# Shaping a nanobody against a DUF1330 protein

The target is a DUF1330 domain-containing protein from a Chloroflexota bacterium, possibly just one domain of the full protein. The site comprises a helix and nearby loops.

Target sequence: MRASSDSSLISIPPCHHYRRTEPVCALEVELSAYLIVIDTEVSGPDVLSDFAERMTAATLEYGGKYLVRGGDIDVLGGDVSPQRVTVVEFGDADQARALLKSDVFAELSKVRNTAARGNTMIVEGV

Starting nanobody: EVQLVESGGGQVETGGSLRLSCQASGSISSILVMAWFRQRPGKEREFVATIDRRGTSTTYGSSVKGRFTISRDNAKSTVYLQMNSLKPEDTAVYYCYADMGREVSWGQGTQVTVSS

Co-folded model of the target and the binder:
Amino acid sequence: MRASSDSSLISIPPCHHYRRTEPVCALEVELSAYLIVIDTEVSGPDVLSDFAERMTAATLEYGGKYLVRGGDIDVLGGDVSPQRVTVVEFGDADQARALLKSDVFAELSKVRNTAARGNTMIVEGV
Amino acid sequence: EVQLVESGGGQVETGGSLRLSCQASGSISSILVMAWFRQRPGKEREFVATIDRRGTSTTYGSSVKGRFTISRDNAKSTVYLQMNSLKPEDTAVYYCYADMGREVSWGQGTQVTVSS
Repeated sequence: MRASSDSSLISIPPCHHYRRTEPVCALEVELSAYLIVIDTEVSGPDVLSDFAERMTAATLEYGGKYLVRGGDIDVLGGDVSPQRVTVVEFGDADQARALLKSDVFAELSKVRNTAARGNTMIVEGV
Repeated sequence: EVQLVESGGGQVETGGSLRLSCQASGSISSILVMAWFRQRPGKEREFVATIDRRGTSTTYGSSVKGRFTISRDNAKSTVYLQMNSLKPEDTAVYYCYADMGREVSWGQGTQVTVSS
């Protein structure tokens, strides 16, 4: 007797990985992570140009991929008035945290803070 | 728009050396960072090295640090990758990369094959 796809005969390996409410099984589960920078004030454009050059190099070194870099913003509501938004995708949150803990990032944050104000965060994706 | 043309790839024995070149043209004054990436067989494209506009700051991927050197000649709008002490695991397509902030450009790639 060939058991046709009877559910009582199906062997399902245990699933150790979940994304929202659905299991993600088999291969390695790597949730992308996003570094999001929202600049609400930009006061030193020359300083930010030097920052951009150095920050780009560091971001690439740590595996970051730029998805948003100062594109046009259409504010649809709320109290935030951003002048510039940057979004960088990393393969996982550990890569993003490695950049944020680096000496180069600490130095570049000091430079950025002389010429811009805003919020910086890491957010996991789906 | 920036166009990138790589050259210098080829076949070399383990322990050998190659020098890759990447010539940039177009709106090159807008380039923030030049870089080399590579894609090894069956792997995703990975970072190799960067160089800033002035040629004074460089970074390297951990697997190539100490063996590869990135440099540039601004008069020729060319970035180089000197690859020494080559290993079979360095076999890959090497891509030149230019980052202009809101956009990026990739070269077509040049094959490097390291035989044992």

Numbering runs sequentially along each chain, not by an antibody scheme. Along the target helix, binder Val33 meets Glu53 and Thr56, while binder Phe37, Phe47 and Tyr97 gather at Leu60. The nanobody's CDR3 loop reaches target Arg69 and Gly70.

All structures and outcomes here come from prediction rather than measurement. Each trial is compared with the parent sequence, the best design up to that point.

## Val33 to Phe, Asp99 to Glu

Q: What happens when binder Val33 in CDR1 becomes Phe and Asp99 in CDR3 becomes Glu?

A: The design ranks far worse, with no reliable pose. In the parent sequence, both residues touch target Thr56, and Asp99 forms a salt bridge with target Arg69. The charge survives, so added size may be the problem at either position.

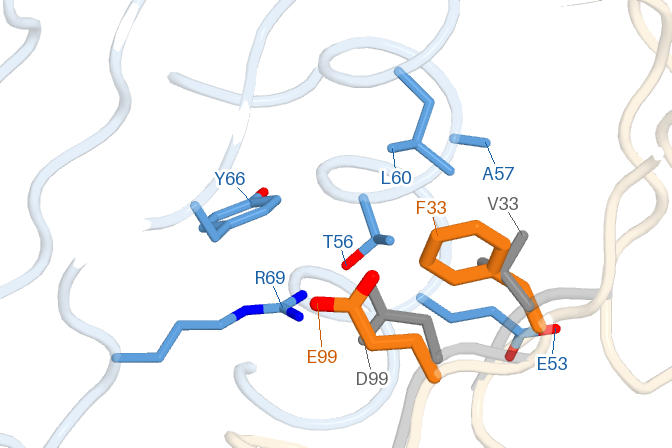
Val33 to Phe and Asp99 to Glu, overlaid on the parent pose, with old side chains gray, new ones orange and target residues, including Thr56 and Arg69, blue. The close-ups each come from a single predicted structure, whose polar contacts are dashed; the discussion ignores those that don't recur across predictions.

## Tyr97 to Trp, Asp99 to His

Q: How does CDR3 respond to Trp at 97 and His at 99?

A: This is a far poorer predicted binder, and its placement is uncertain. Trp enlarges the ring that lay against target Leu60, while His removes the negative charge facing target Arg69. Either could be responsible.

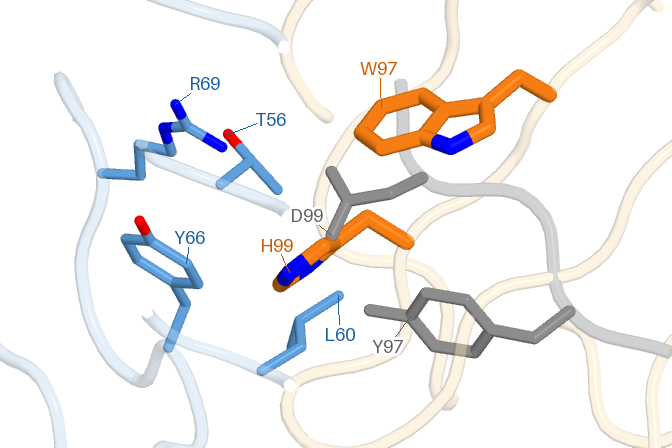
Tyr97 to Trp and Asp99 to His near target Leu60 and Arg69.

## Arg53 to Lys, Asp99 to Tyr

Q: What if binder Arg53 in CDR2 becomes Lys and Asp99 becomes Tyr?

A: The variant ranks far lower and lacks a dependable pose. Lys could in principle preserve Arg53's salt bridge to target Glu53, but neutral Tyr cannot replace the one to target Arg69. That casts suspicion on position 99 without isolating it.

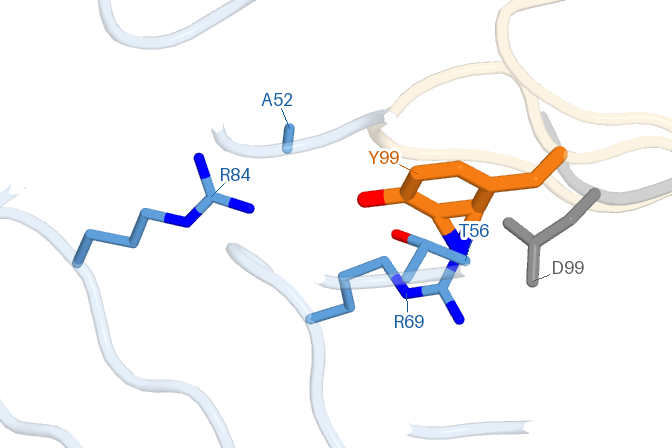
Asp99 to Tyr beside target Thr56 and Arg69.

## Gly101 to Ser, Glu103 to Leu

Q: Further along CDR3, what do Ser at 101 and Leu at 103 do?

A: The design ranks better, and both changes carry forward. Ser101 keeps the backbone hydrogen bond to target Arg69, and neither residue at 103 touches the target steadily. Binder Leu32 gains contact with target Ala52, but the changed residues' own contacts do not explain the improvement.

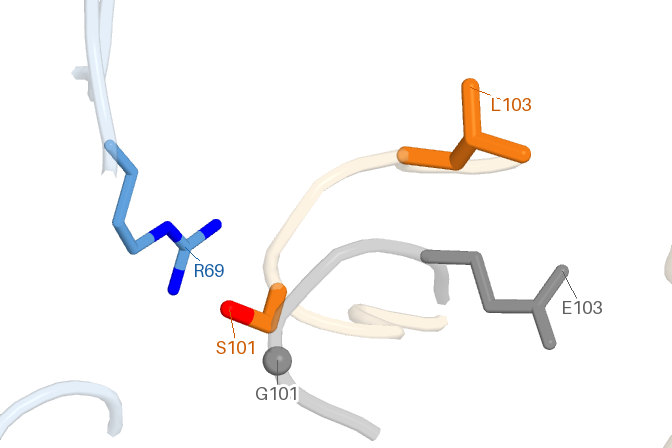
Gly101 to Ser and Glu103 to Leu, with target Arg69.

## Val33 to Asp, Asp99 to Pro

Q: How does the binder fare with Asp at 33 and Pro at 99?

A: It ranks far worse, with no convincing placement. Asp33 would put a negative charge beside target Glu53, while Pro99 constrains the backbone and cannot pair with target Arg69. Both are plausible costs.

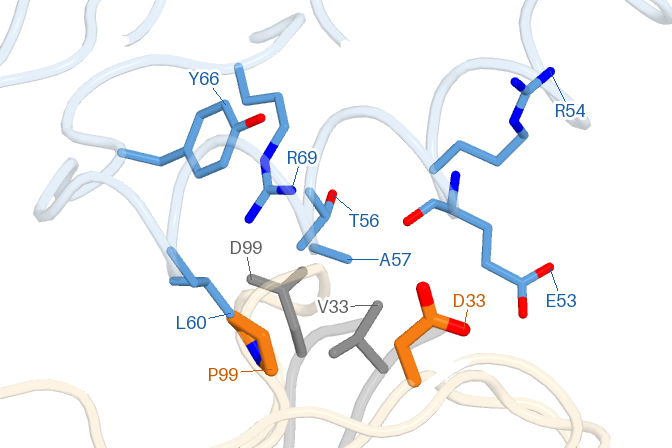
Val33 to Asp and Asp99 to Pro, overlaid on the parent pose near target Glu53, Thr56 and Arg69.

## Leu32 to Trp, Arg53 to Gly

Q: What follows from changing binder Leu32 in CDR1 to Trp and Arg53 to Gly?

A: The modelled interaction gets weaker. Trp32 retains contact with target Ala52 and Glu53 and also reaches Arg69. However, Gly53 gives up the salt bridge and backbone hydrogen bond to target Glu53, and binder Val33 loses touch with that residue. These losses may outweigh the added reach.

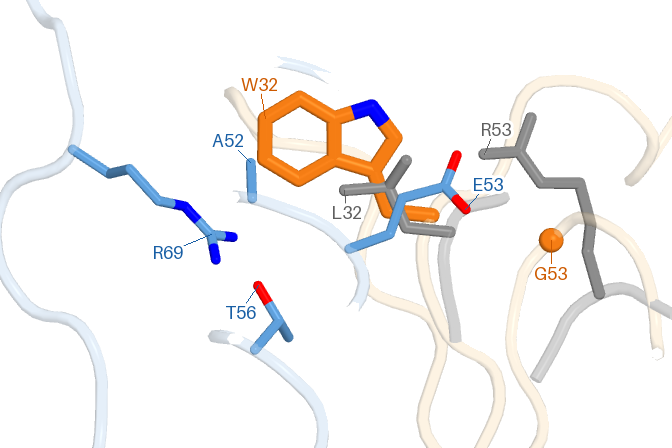
Leu32 to Trp and Arg53 to Gly around target Ala52, Glu53 and Arg69.

## Thr50 to Phe, Thr59 to Asn

Q: What is the effect of Phe at 50 and Asn at 59 in CDR2?

A: The design ranks far lower and cannot be placed reliably. Thr50 rests against target Ala57 and Leu60, whereas Thr59 only grazes the helix. Crowding by the phenyl ring is a reasonable guess, though the changes are not separated.

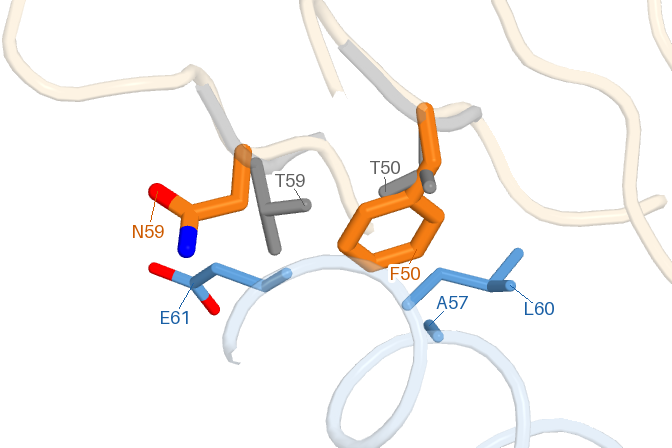
Thr50 to Phe and Thr59 to Asn, overlaid on the parent pose at target Ala57, Leu60 and Glu61.

## Asp52 to Asn, Ser57 to Arg

Q: What happens in CDR2 when Asp52 becomes Asn and Ser57 becomes Arg?

A: This is a better predicted binder and becomes the parent sequence. Asn52 replaces a like-charge encounter with target Glu53 with a hydrogen bond. Arg57 forms salt bridges with target Asp50 and Glu53, where Ser had no lasting contact. Better charge matching probably outweighs Arg57's closeness to target Arg54 and the loss of binder Arg53's backbone hydrogen bond.

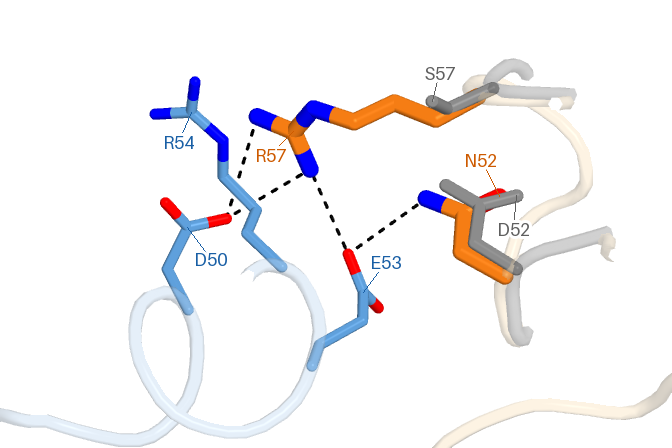
Asp52 to Asn and Ser57 to Arg near target Asp50, Glu53 and Arg54.

## Val33 to Ala, Ser101 to Asn

Q: How do Ala at 33 and Asn at 101 affect the binder?

A: It ranks far worse, and no trustworthy pose emerges. Ala offers less surface to target Glu53, which may loosen the fit. Asn could in principle keep the backbone hydrogen bond to target Arg69, but its share of the loss is unknown.

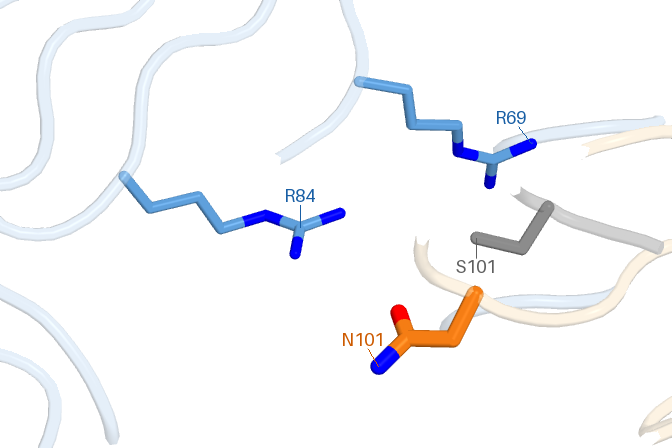
Ser101 to Asn with target Arg69 and Arg84.

## Leu32 to Phe

Q: What does changing binder Leu32 to Phe do by itself?

A: The design ranks lower. Phe extends contact from target Ala52 to Glu53 and Thr56. Meanwhile, target Glu53 swaps its salt bridge from binder Arg57 to Arg53, suggesting that the ring disturbs the neighbouring polar network.

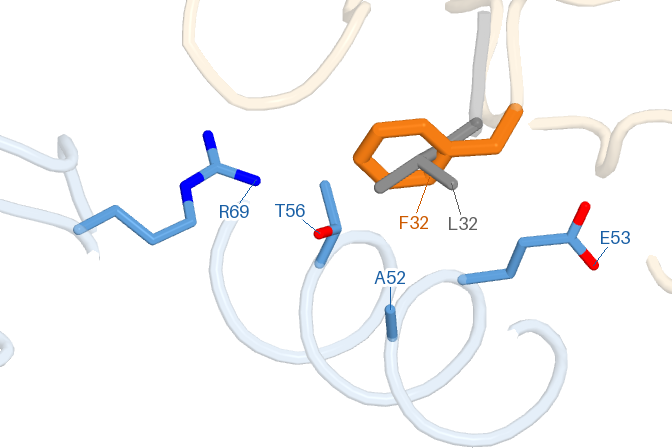
Leu32 to Phe beside target Ala52, Glu53 and Thr56.

## Arg53 to Lys, Arg102 to Glu

Q: What if binder Arg53 becomes Lys and Arg102 in CDR3 becomes Glu?

A: The modelled interaction gets much weaker. Position 53 only brushes target Glu53 either way. Position 102 trades contact with target Gly70 for a salt bridge to target Arg84, and binder Arg57 loses its bridge to target Asp50. The new pairing may draw CDR3 out of a better position.

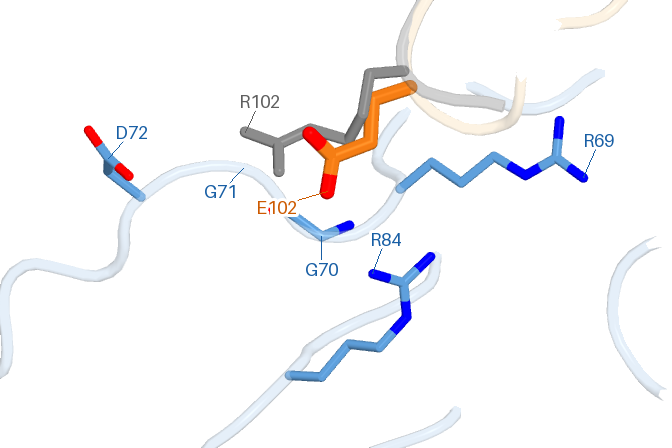
Arg102 to Glu near target Gly70 and Arg84.

## Leu32 to His

Q: How does His compare with Leu at binder position 32?

A: It makes a poorer predicted binder. His leaves target Ala52, touches Glu53 and hydrogen-bonds to Thr56. Target Glu53 gains a salt bridge with binder Arg53 but loses its bonds to Asn52 and Arg57. As with Phe, a ring here seems to unsettle that network.

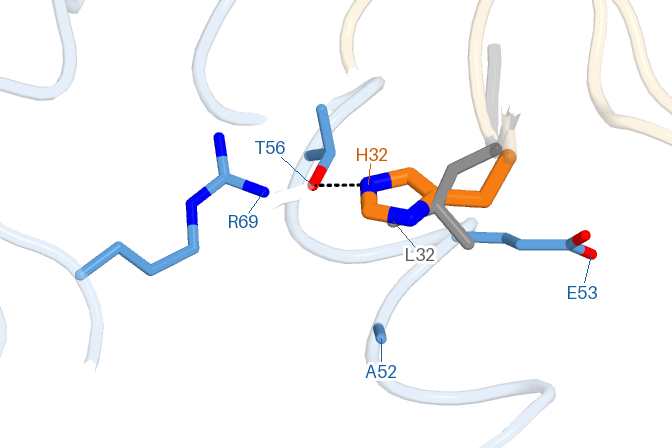
Leu32 to His beside target Ala52, Glu53 and Thr56.

## Ser101 to Trp

Q: What happens when binder Ser101 grows to Trp?

A: The design ranks higher, and Trp101 joins the parent sequence. The backbone hydrogen bond to target Arg69 remains, while the indole lies against target Val47, Ala52 and Arg69. Binder Leu32 also reaches target Leu48. Covering this largely nonpolar patch probably explains the gain.

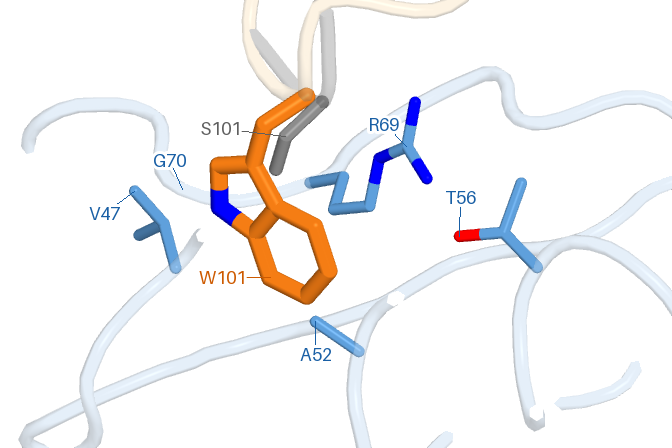
Ser101 to Trp among target Val47, Ala52 and Arg69.

## Arg57 to Trp, Asp99 to Tyr

Q: How does the binder fare with Trp at 57 and Tyr at 99?

A: It ranks far worse. Trp57 removes the like charge beside target Arg54 and lies along the helix. Tyr99 reaches target Tyr66 but offers Arg69 a hydrogen bond instead of a salt bridge. Binder Trp101 loses its backbone bond to Arg69, and Arg102 its packing against target Gly70, so a loosened hold on this loop is a likely cause.

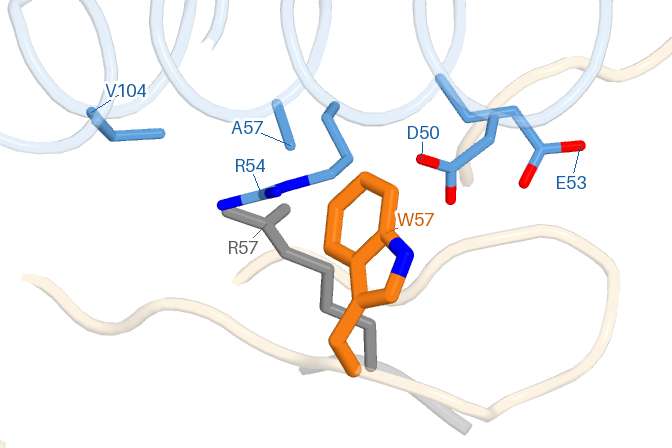
Arg57 to Trp near target Glu53, Arg54 and Ala57.

## Tyr97 to Trp

Q: What does binder Tyr97 to Trp do alone?

A: The result is a far poorer predicted binder. Trp97 keeps target Leu60 and adds Thr56 and Tyr66. Binder Trp101, however, exchanges target Val47 and its Arg69 hydrogen bond for Pro45 and Arg84, while binder Leu32 leaves target Leu48. The larger ring appears to displace CDR3, a cost the new contacts do not repay.

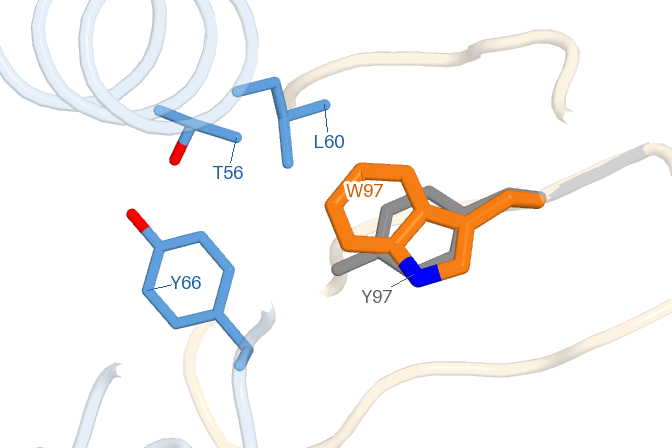
Tyr97 to Trp near target Thr56, Leu60 and Tyr66, with the old binder overlaid on the new pose.

## Val33 to Thr

Q: What follows when binder Val33 becomes the similarly shaped Thr?

A: The design ranks far lower, with no reliable pose. Val sits against target Glu53 and Thr56, and Thr merely exchanges a methyl for a hydroxyl. This suggests that the position needs nonpolar surface as well as a suitable size.

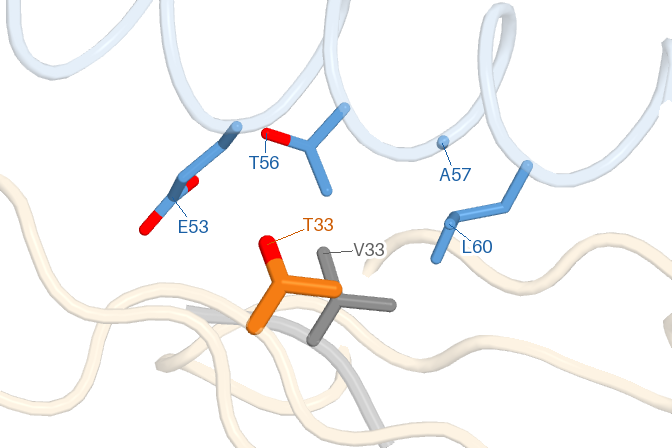
Val33 to Thr beside target Glu53 and Thr56.

## Arg54 to Gln, Thr59 to Ile

Q: What do Gln at 54 and Ile at 59 do in CDR2?

A: The design ranks about the same, and the parent sequence stays. Gln54 skims target Glu53, where Arg made no steady contact. Ile59 keeps target Glu61 and adds Ala57. These positions may be peripheral enough to tolerate both changes.

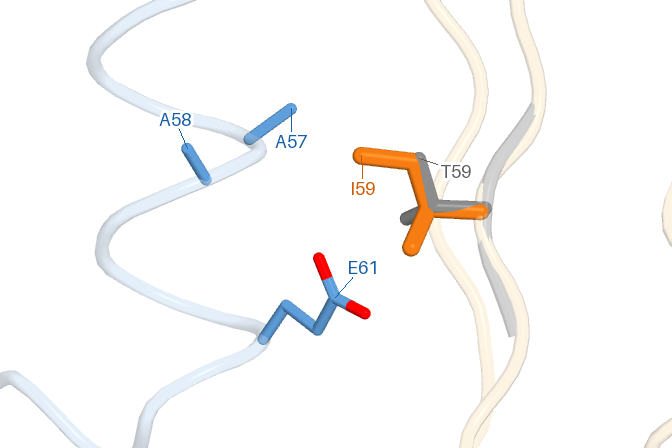
Thr59 to Ile near target Ala57 and Glu61.

## The resulting design

The best design ranks far better than the start. It carries Asp52 to Asn, Ser57 to Arg, Gly101 to Trp (by way of Ser) and Glu103 to Leu.

Final sequence: EVQLVESGGGQVETGGSLRLSCQASGSISSILVMAWFRQRPGKEREFVATINRRGTRTTYGSSVKGRFTISRDNAKSTVYLQMNSLKPEDTAVYYCYADMWRLVSWGQGTQVTVSS

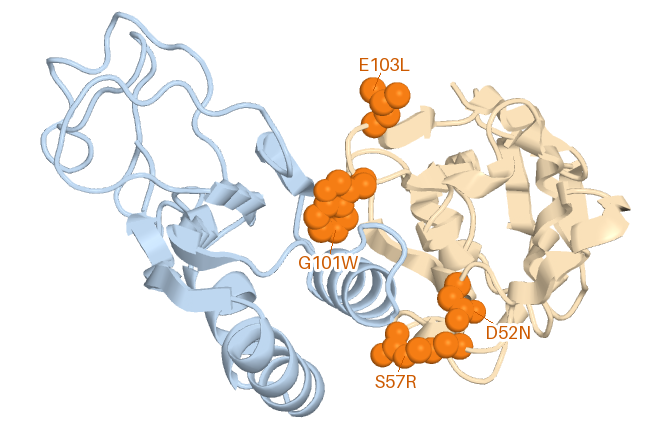
The final complex, with the target pale blue, the binder pale orange and side chains that differ from the start as orange spheres.

## What this target wants

Along the target helix, the predictions favor nonpolar Val at binder position 33 and Leu rather than a ring at 32. Binder Phe37, Phe47, Thr50 and Tyr97 surround target Leu60, although the two phenylalanines are never varied. Near target Glu53, neutral or positive CDR2 residues appear preferable, but the partners shift: binder Arg53, not Arg57, holds the final salt bridge.

At the target loops, the predictions favor acidic Asp99 opposite target Arg69, a broad Trp101 ring reaching target Val47, and Arg102 beside target Gly70. Every design replacing Asp99 ranks far worse, though each has a second change.

The predictions argue against polarity at binder position 33 and extra bulk at 97, and less directly against bulk at 50 or charge reversal at 102. Additional contacts seem a poor trade when they cost the bonds to target Arg69.